# Fitting a minibinder to a GIY-YIG domain

The surface that this minibinder covers on its target, a GIY-YIG catalytic domain-containing protein, is formed mainly by helices and adjoining loops, with hydrophobic side chains lying among polar and charged ones. Nothing here rests on binding measurements: every structure and outcome is predicted.

Target sequence: MTKLMNLKYFKNCSDIDNLVPDSPGIYCLRIKDINSLPEEFAKILFERNHNIIYIGIASKSLKERFLDQELRAKGHGTFFRSIGTILGLKPPKGSLINKKRKQNYKFSKDDELKIINWINTNLVANWININNNIKNLEFELIQNFSPLVNIDKNPLALKSLKMLRKKCRKIANSS

Starting binder, with 73 residues and three helices: DDFDSDGDDDDVPEADVAFVASLKLTPAELEAAYERAKRKIERKLKTSPNPAALRRLGRRNYRITRRVLRLLQ

Modelled complex:
């Protein structure tokens, strides 16, 4: 997937809403300035010799999964939640007590806007429309690049990010 | 050693070379960063379920570092 990873095809996350198709595919997020991250995460990405933040797939719709859920807070996105916790944000205490899905917390509306604005200011994105071998391609890219935010299948997955995500789940489920 | 290759610079990701070059590190800073990353990978190799992936990451880091050092010369 040379084109997916090639920086010259990446567009600002602020500029893609009308470009992201309603089709299956794979996407990649890079950061424009590594120093926009909190220092501990910037140092890690620096040691990895790249600016790749996340690689993800949409088995049905890039527009729904990648754009709406992960970048615009419309629904539930694992990447969106991870960015919020990297930025030091926490969900409202107890917000999941009466919910069935105990993993799918949301930040406050004000914090969602902060995360969306951060994404639009600091990240660039590229994607490819494909509908076959998506999971195998995702696996290979995560193995070969070790993006900052990916946990599953990542050879250098961050324990600190796992712990921050666990803290957020605990807060959302506590009274 | 395990990450040293006289071999094929064609595998070097050009976007990542450009990224590392843009950081404007001195050669000493770049070598120190490479050695820290190398030691982290070597520690992970001992317990990794996929040592081949870690070795590929190490080789990629080595090749990027060498390319950027040449650009600084």
């Amino acid at each position: 997937m040379t084109k997916l990873m090639n920086l010259k095809y990446f567009k600002n996350c602020s500029d893609i809403d009308n470009l992201v198709p309603d089709s299956p595919g794979i996407y990649c997020l890079r950061i424009k300035d590594i120093n926009s991250l909190p220092e501990e995460f910037a140092k890690i990405l620096f040691e990895r010799n790249h600016n790749i933040i996340y690689i993800g797939i949409a088995s049905k719709s890039l527009k729904e999964r990648f754009l709406d859920q992960e970048l615009r807070a419309k629904g539930h996105g694992t990447f969106f939640r991870s960015i919020g916790t990297i930025l030091g944000l926490k969900p409202p205490k107890g917000s999941l007590i009466n919910k069935k899905r105990k993993q799918n917390y949301k930040f406050s509306k004000d914090d969602e806007l902060k995360i969306i604005n951060w994404i639009n200011t600091n990240l660039v994105a590229n994607w490819i429309n494909i509908n076959n071998n998506i999971k195998n391609l995702e696996f290979e890219l995560i193995q070969n690049f070790s993006p900052l935010v990916n946990i599953d299948k990542n050879p250098l997955a961050l324990k600190s990010l796992k712990m921050l995500r666990k803290k957020c789940r605990k807060i959302a489920n506590s009274s | 050693d395990d990450f040293d290759s006289d071999g094929d610079d064609d595998d070097v990701p050009e976007a990542d070379v450009a990224f590392v070059a843009s950081l404007k590190l001195t050669p000493a800073e770049l070598e120190a960063a490479y050695e820290r990353a190398k030691r982290k990978i070597e520690r992970k190799l001992k317990t990794s379920p996929n040592p081949a992936a870690l070795r590929r990451l190490g080789r990629r880091n080595y090749r990027i570092t060498r390319r950027v050092l040449r650009l600084l010369q």

Each trial mutates the working design, meaning the best binder so far, and is compared with it. Residues belong to the binder unless marked as the target's.

## Trial 1: glutamate in place of both Phe19 and Arg60

Q: Phe19 in helix 1 rests against target Ile34, Asn49, His50 and Asn51, and Arg60 in helix 3 against target Phe145. With glutamate at both positions, which bin fits the prediction: stronger binder, weaker binder, or no change?

A: A much weaker predicted binder, so the starting design stays. No reliable pose emerges. Glutamate probably replaces the packing of a ring or a long arginine poorly, though either mutation could be responsible.

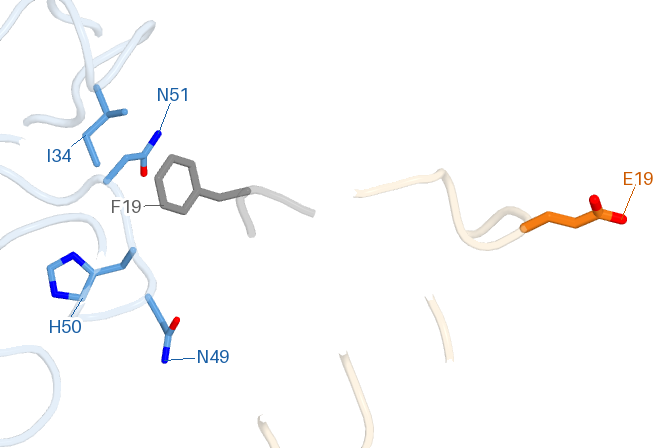
Glutamate (orange) in place of Phe19 (gray), laid onto the earlier pose, with target Ile34, Asn49, His50 and Asn51 (blue). Here and below, any dashes link polar atoms that lie close in one sampled model; a bond that most other predictions lack is treated as absent in the text.

## Trial 2: isoleucine in place of Leu23, valine in place of Asn50

Q: Leu23 in helix 1 touches target Phe46, while loop residue Asn50 hydrogen-bonds to target Gln143. Rate the pair's predicted effect: helps, hurts, or neutral?

A: It hurts greatly and is dropped. The binder cannot be placed with confidence. Valine's side chain cannot hydrogen-bond, and isoleucine's branching near the backbone may suit the helix less well.

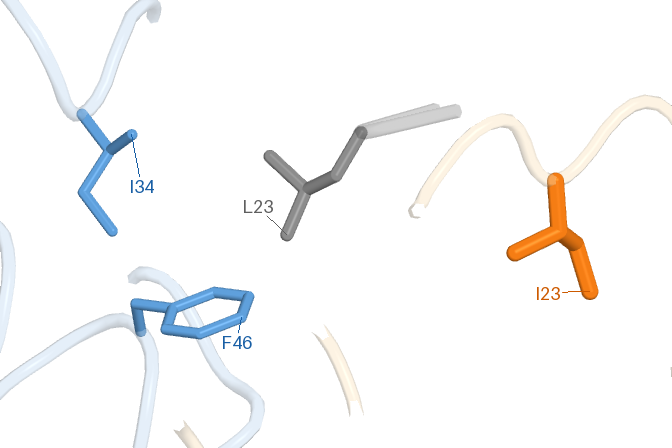
Isoleucine in place of Leu23, laid onto the earlier pose, with target Ile34 and Phe46.

## Trial 3: glutamate in place of Asp4, valine in place of Ala33

Q: Asp4, in a loop, has no lasting target contact, and Ala33 in helix 2 meets target Phe46. After these mutations, is the binder predicted to attach better than before?

A: Yes, it is predicted to attach far better, and it becomes the working design. Val33 reaches target Phe46 and Glu47, although some packing by Asp16, Phe19 and Leu25 is lost. Glu4 still has no steady partner, so fuller packing by valine is the likelier explanation, but neither mutation is tested alone.

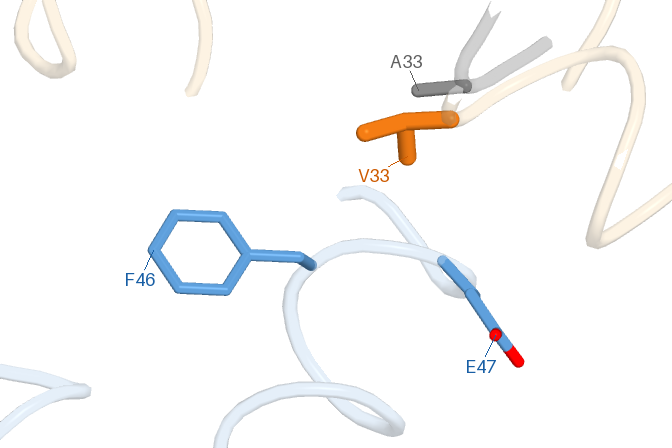
Valine in place of Ala33, with target Phe46 and Glu47.

## Trial 4: arginine in place of Val33, glycine in place of Arg36

Q: In helix 2, Val33 lies against target Phe46 and Glu47, and Arg36 forms a salt bridge with that glutamate. Would this variant be preferred over the working design for engaging the target?

A: No, the working design is predicted to bind far better and stays. The variant finds no dependable pose. Arginine may crowd position 33, while glycine removes a salt-bridging side chain and may loosen the helix.

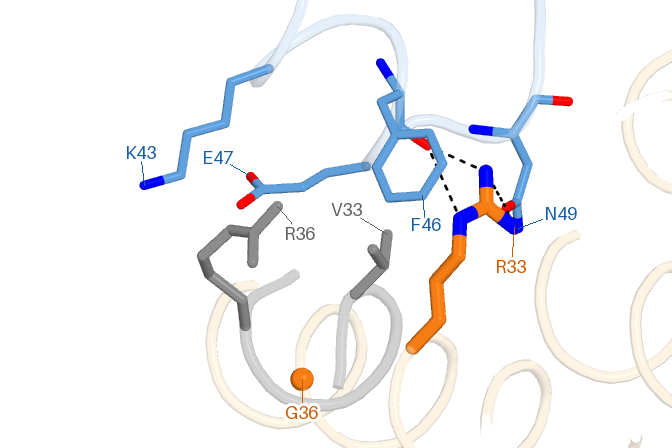
Arginine in place of Val33 and glycine in place of Arg36, with target Lys43, Phe46, Glu47 and Asn49.

## Trial 5: threonine in place of Lys44, arginine in place of Leu57

Q: Lys44 in helix 2 touches target Leu156, and Leu57 in helix 3 covers target Phe145, Ser146, Pro155 and Leu156. Where does this variant belong: stronger binder, weaker binder, or no change?

A: A much weaker binder by prediction, and it is discarded. Thr44 loses steady contact, and Arg57 hydrogen-bonds to the backbone of target Arg48 and Asn144. Val33's packing and Arg36's salt bridge with target Glu47 also disappear. The new bonds apparently cannot repay the lost packing.

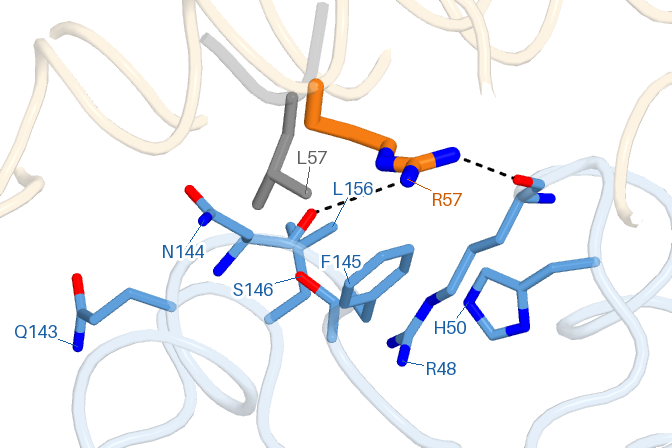
Arginine in place of Leu57, with target residues including Arg48, Asn144, Phe145 and Leu156.

## Trial 6: glutamate in place of Lys44, isoleucine in place of Leu57

Q: Lys44 and Leu57 both touch target Leu156, with Leu57 also reaching target Phe145, Ser146 and Pro155. Is this pair expected to help, hurt, or be neutral?

A: It helps predicted binding, and both mutations are carried forward. Glu44 still touches target Leu156, and Ile57 covers target Pro155 and Leu156. Phe19 regains target Asn49, while Asp16 loses its salt bridge with target Arg30. Staying hydrophobic probably suits position 57, but the contacts do not clearly explain the gain.

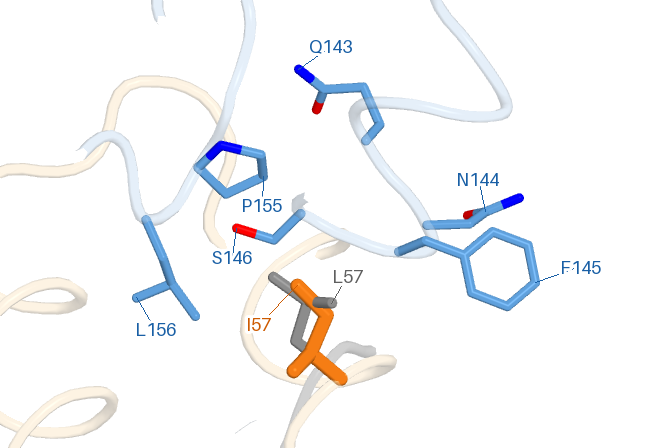
Isoleucine in place of Leu57, with target residues including Phe145, Ser146, Pro155 and Leu156.

## Trial 7: histidine in place of Asn50, aspartate in place of Asn61

Q: Loop residue Asn50 hydrogen-bonds to target Gln143, and Asn61 in helix 3 to target Asn49. Could you say whether the mutated binder attaches better?

A: No, it is predicted to attach far less well and is set aside. The pose shifts: the binder's His50 meets target Glu140, Asp61 only grazes target Glu47 and Arg48, and Lys40, Ile57 and Ile64 lose packing. Repulsion between aspartate and target Glu47 may compound the loss of hydrogen bonds.

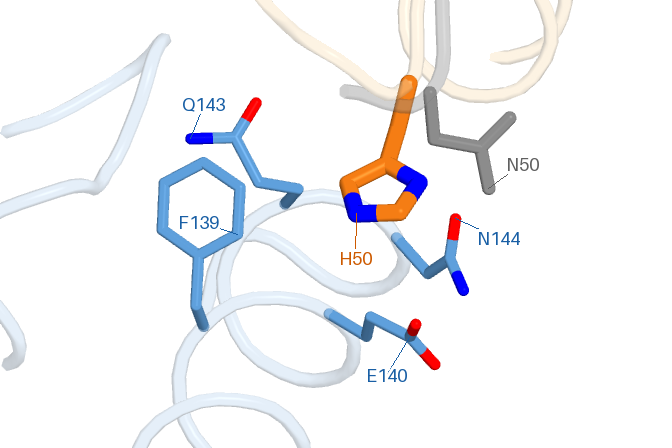
Histidine in place of Asn50, with the old binder laid onto the new pose beside target Phe139, Glu140, Gln143 and Asn144.

## Trial 8: lysine in place of Val33, glutamine in place of Asn61

Q: Val33 contacts target Phe46 and Glu47, and Asn61 hydrogen-bonds to target Asn49. Would this variant be preferred over the working design?

A: No, the working design has better modelled binding and remains. Lys33 and Gln61 both hydrogen-bond to target Asn49, and to the backbone of target Phe46 and Arg48 respectively. Pro13, Ala15 and Leu25 gain contacts, but target Glu47 loses its salt bridge with Arg36 and its packing with Ala37 and Lys40. That loosening along helix 2 may outweigh the gains.

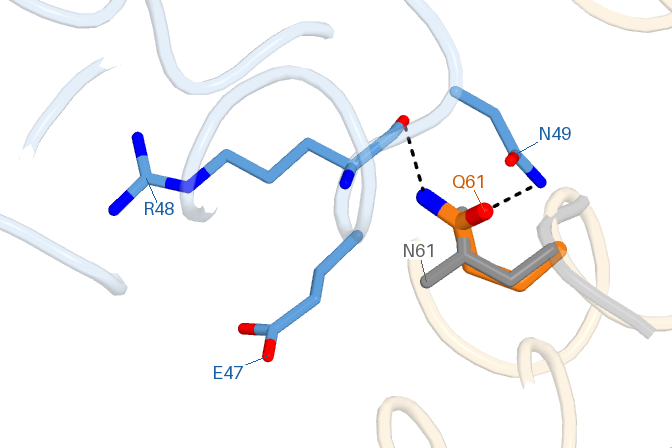
Glutamine in place of Asn61, with target Glu47, Arg48 and Asn49.

## Trial 9: proline in place of Ala37, tyrosine in place of Leu54

Q: Ala37 in helix 2 sits against target Glu47, and Leu54 in helix 3 against target Pro155 and Leu156. Which bin fits: stronger binder, weaker binder, or no change?

A: A far weaker predicted binder, which is not kept. Its placement is uncertain. Proline probably disrupts helix 2, and tyrosine may be too bulky for leucine's space.

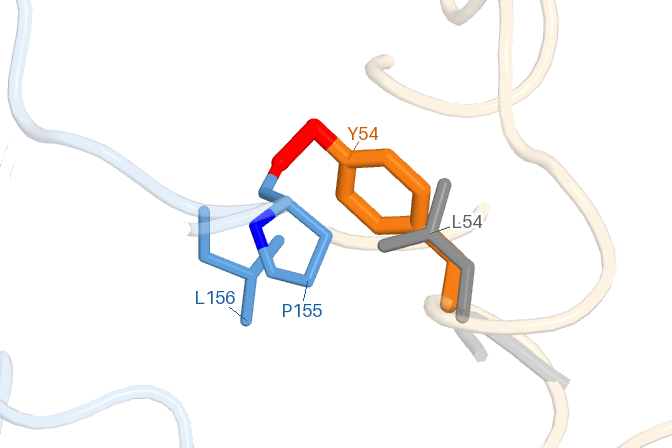
Tyrosine in place of Leu54, with target Pro155 and Leu156.

## Trial 10: alanine in place of Leu23, leucine in place of Arg60

Q: Leu23 touches target Phe46. Arg60 lies against target Phe145 and, in the working design, hydrogen-bonds to the backbone of target Arg48. Rate these mutations: helpful, harmful, or neutral?

A: Very harmful to predicted binding, so both are dropped. Ala23 still reaches target Phe46, but Leu60 merely brushes target Asn144 and Phe145. Asp16 and Leu25 gain contacts, while Lys40 loses packing. Losing arginine's reach and hydrogen bonding is a plausible cause, though the smaller alanine may contribute.

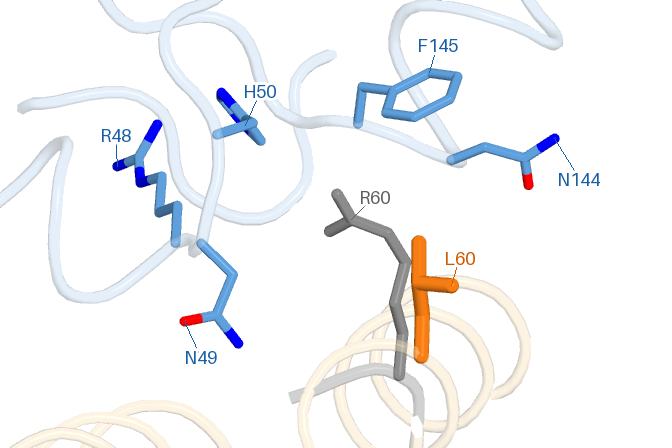
Leucine in place of Arg60, with target Arg48, Asn49, His50, Asn144 and Phe145.

## Trial 11: valine in place of Ile41, glutamate in place of Arg60

Q: Ile41 in helix 2 meets target Leu156, and Arg60 engages target Arg48 and Phe145. Does the binder attach better after these mutations?

A: No, it is expected to attach much less well, and the working design stands. No trustworthy pose is found. Glutamate cannot donate a hydrogen bond to a backbone carbonyl as arginine does, and valine may fall short of target Leu156.

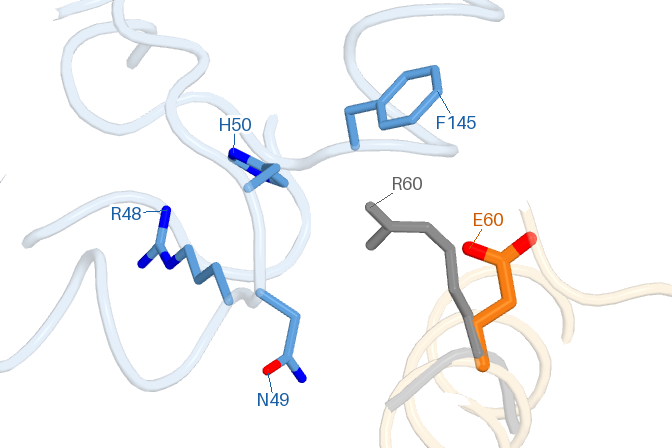
Glutamate in place of Arg60, laid onto the earlier pose, with target Arg48, Asn49, His50 and Phe145.

## Trial 12: phenylalanine in place of Leu54, valine in place of Arg60

Q: Leu54 covers target Pro155 and Leu156, while Arg60 spans target Arg48 and Phe145. Would this variant be the better choice for engaging the target?

A: No, computed binding strongly favors the working design, which is retained. The variant's pose is unresolved. A ring may fit poorly at position 54, and valine lacks arginine's length and polar tip.

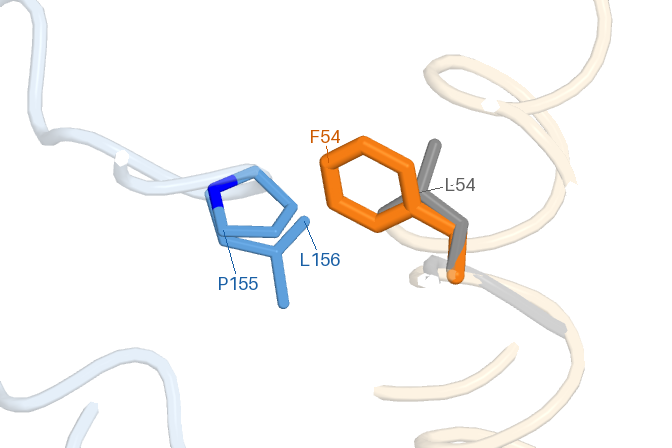
Phenylalanine in place of Leu54, laid onto the earlier pose, with target Pro155 and Leu156.

## Trial 13: lysine in place of Ile57, glutamine in place of Asn61

Q: Ile57 rests on target Pro155 and Leu156, and Asn61 hydrogen-bonds to target Asn49. How would you sort this variant: stronger binder, weaker binder, or no change?

A: Much weaker in the prediction, so it is discarded. No convincing pose appears. Like arginine earlier, lysine probably brings charge to a spot that favors hydrophobic packing, though glutamine may share the blame.

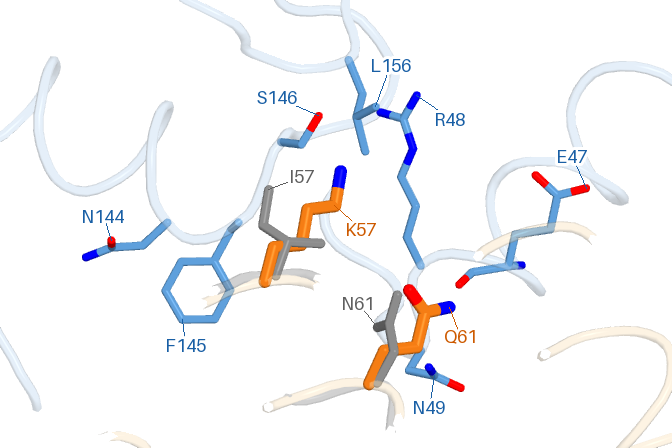
Lysine in place of Ile57 and glutamine in place of Asn61, laid onto the earlier pose, with target residues including Asn49, Phe145 and Leu156.

## Trial 14: tryptophan in place of Phe19, lysine in place of Arg36

Q: Phe19 nestles against target Ile34, Asn49, His50 and Asn51. Arg36 forms a salt bridge with target Glu47 and touches the like-charged target Lys43. Does the pair help, hurt, or make no difference?

A: It hurts predicted binding badly and is dropped. Trp19 keeps the same partners, Lys36 keeps the salt bridge, and Asp16 regains its own with target Arg30. The contacts do not explain so large a loss.

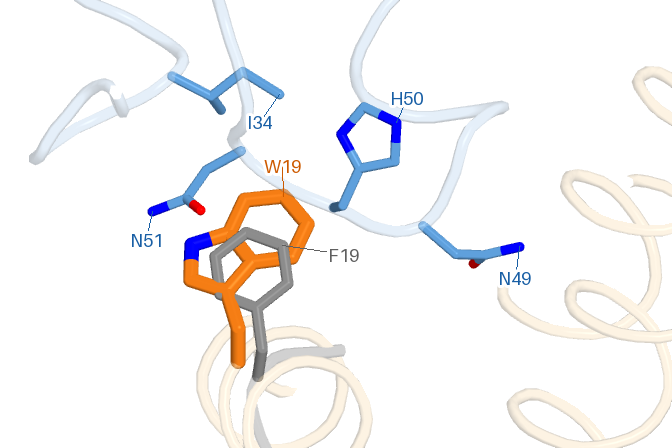
Tryptophan in place of Phe19, with target Ile34, Asn49, His50 and Asn51.

## Trial 15: alanine in place of Val20, asparagine in place of Ala37

Q: Val20 in helix 1 touches target Asn49, and Ala37 touches target Glu47. Could you say whether the binder now attaches better than before?

A: No, its predicted attachment is far poorer, and the working design stays. The complex cannot be modelled reliably. Alanine may leave a gap at position 20, while asparagine may crowd position 37 or weaken its helix.

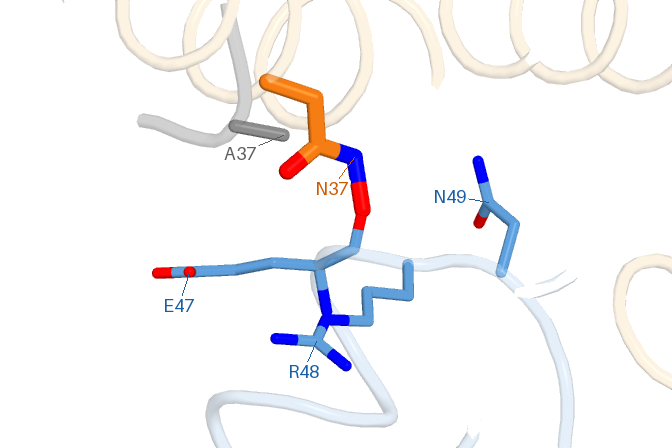
Asparagine in place of Ala37, with target Glu47, Arg48 and Asn49.

## Trial 16: valine in place of Leu25, alanine in place of Gly58

Q: Neither loop residue Leu25 nor Gly58 in helix 3 touches the target consistently in the working design. Would this variant be preferred over it?

A: Yes, it is predicted to bind better, and both mutations are kept. Val25 meets target Phe46, Leu23 adds target Ile34, and Asp16 regains target His50. Arg60's hydrogen bond moves from the backbone of target Arg48 to that of target Asn144. Ala58 has no lasting target contact but may stabilize its helix, so either mutation could contribute.

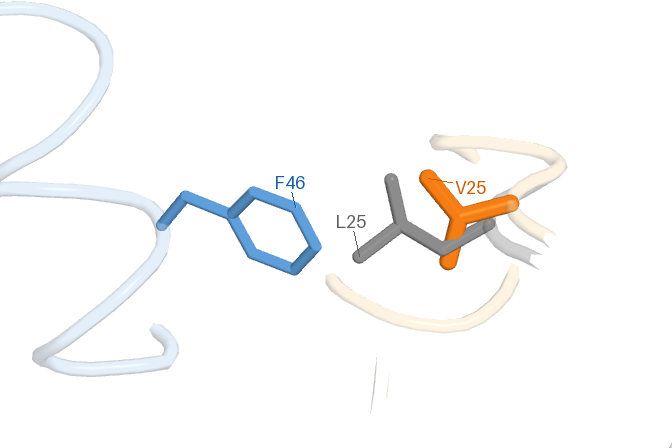
Valine in place of Leu25, with target Phe46.

## The final design and what the target favors

The best design overall comes from trial 16. It has a confidently modelled interface and is predicted to bind far better than the start, from which it differs at Glu4, Val25, Val33, Glu44, Ile57 and Ala58.

Final sequence: DDFESDGDDDDVPEADVAFVASLKVTPAELEAVYERAKRKIERELKTSPNPAALRRIARRNYRITRRVLRLLQ

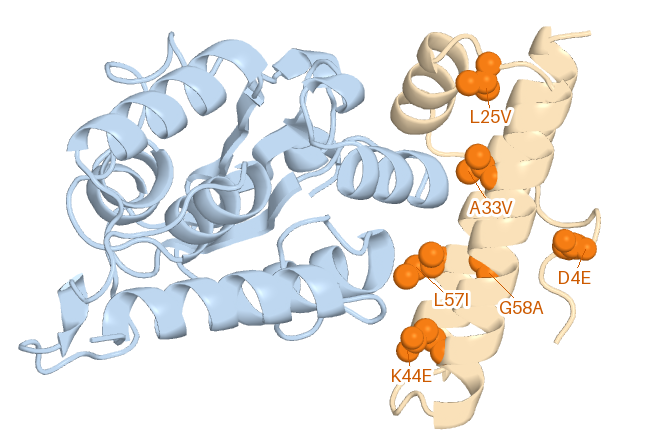
The final complex, with the target pale blue, the binder pale orange and side chains that differ from the start as orange spheres.

Because the mutations come in pairs, preferences at single positions are inferences. The predictions favor hydrophobic cover in two areas. Phe19, Leu23, Val25, Leu30 and Val33 gather around target Ile34 and Phe46, while Ile41, Leu54 and Ile57 gather around target Pro155 and Leu156. Valine at 20 and a small alanine at 37 appear worth keeping too.

They also favor well-placed polar partners: Arg36 and Lys40 for target Glu47, Asn50 for target Gln143, Asn61 for target Asn49, and a long Arg60 that reaches the target's backbone while lying against target Phe145.

The predictions argue against positive charge at 33 or 57, aromatic rings at 54, glutamate or tryptophan at 19, shorter side chains at 60, and glycine or proline along the binding face of helix 2.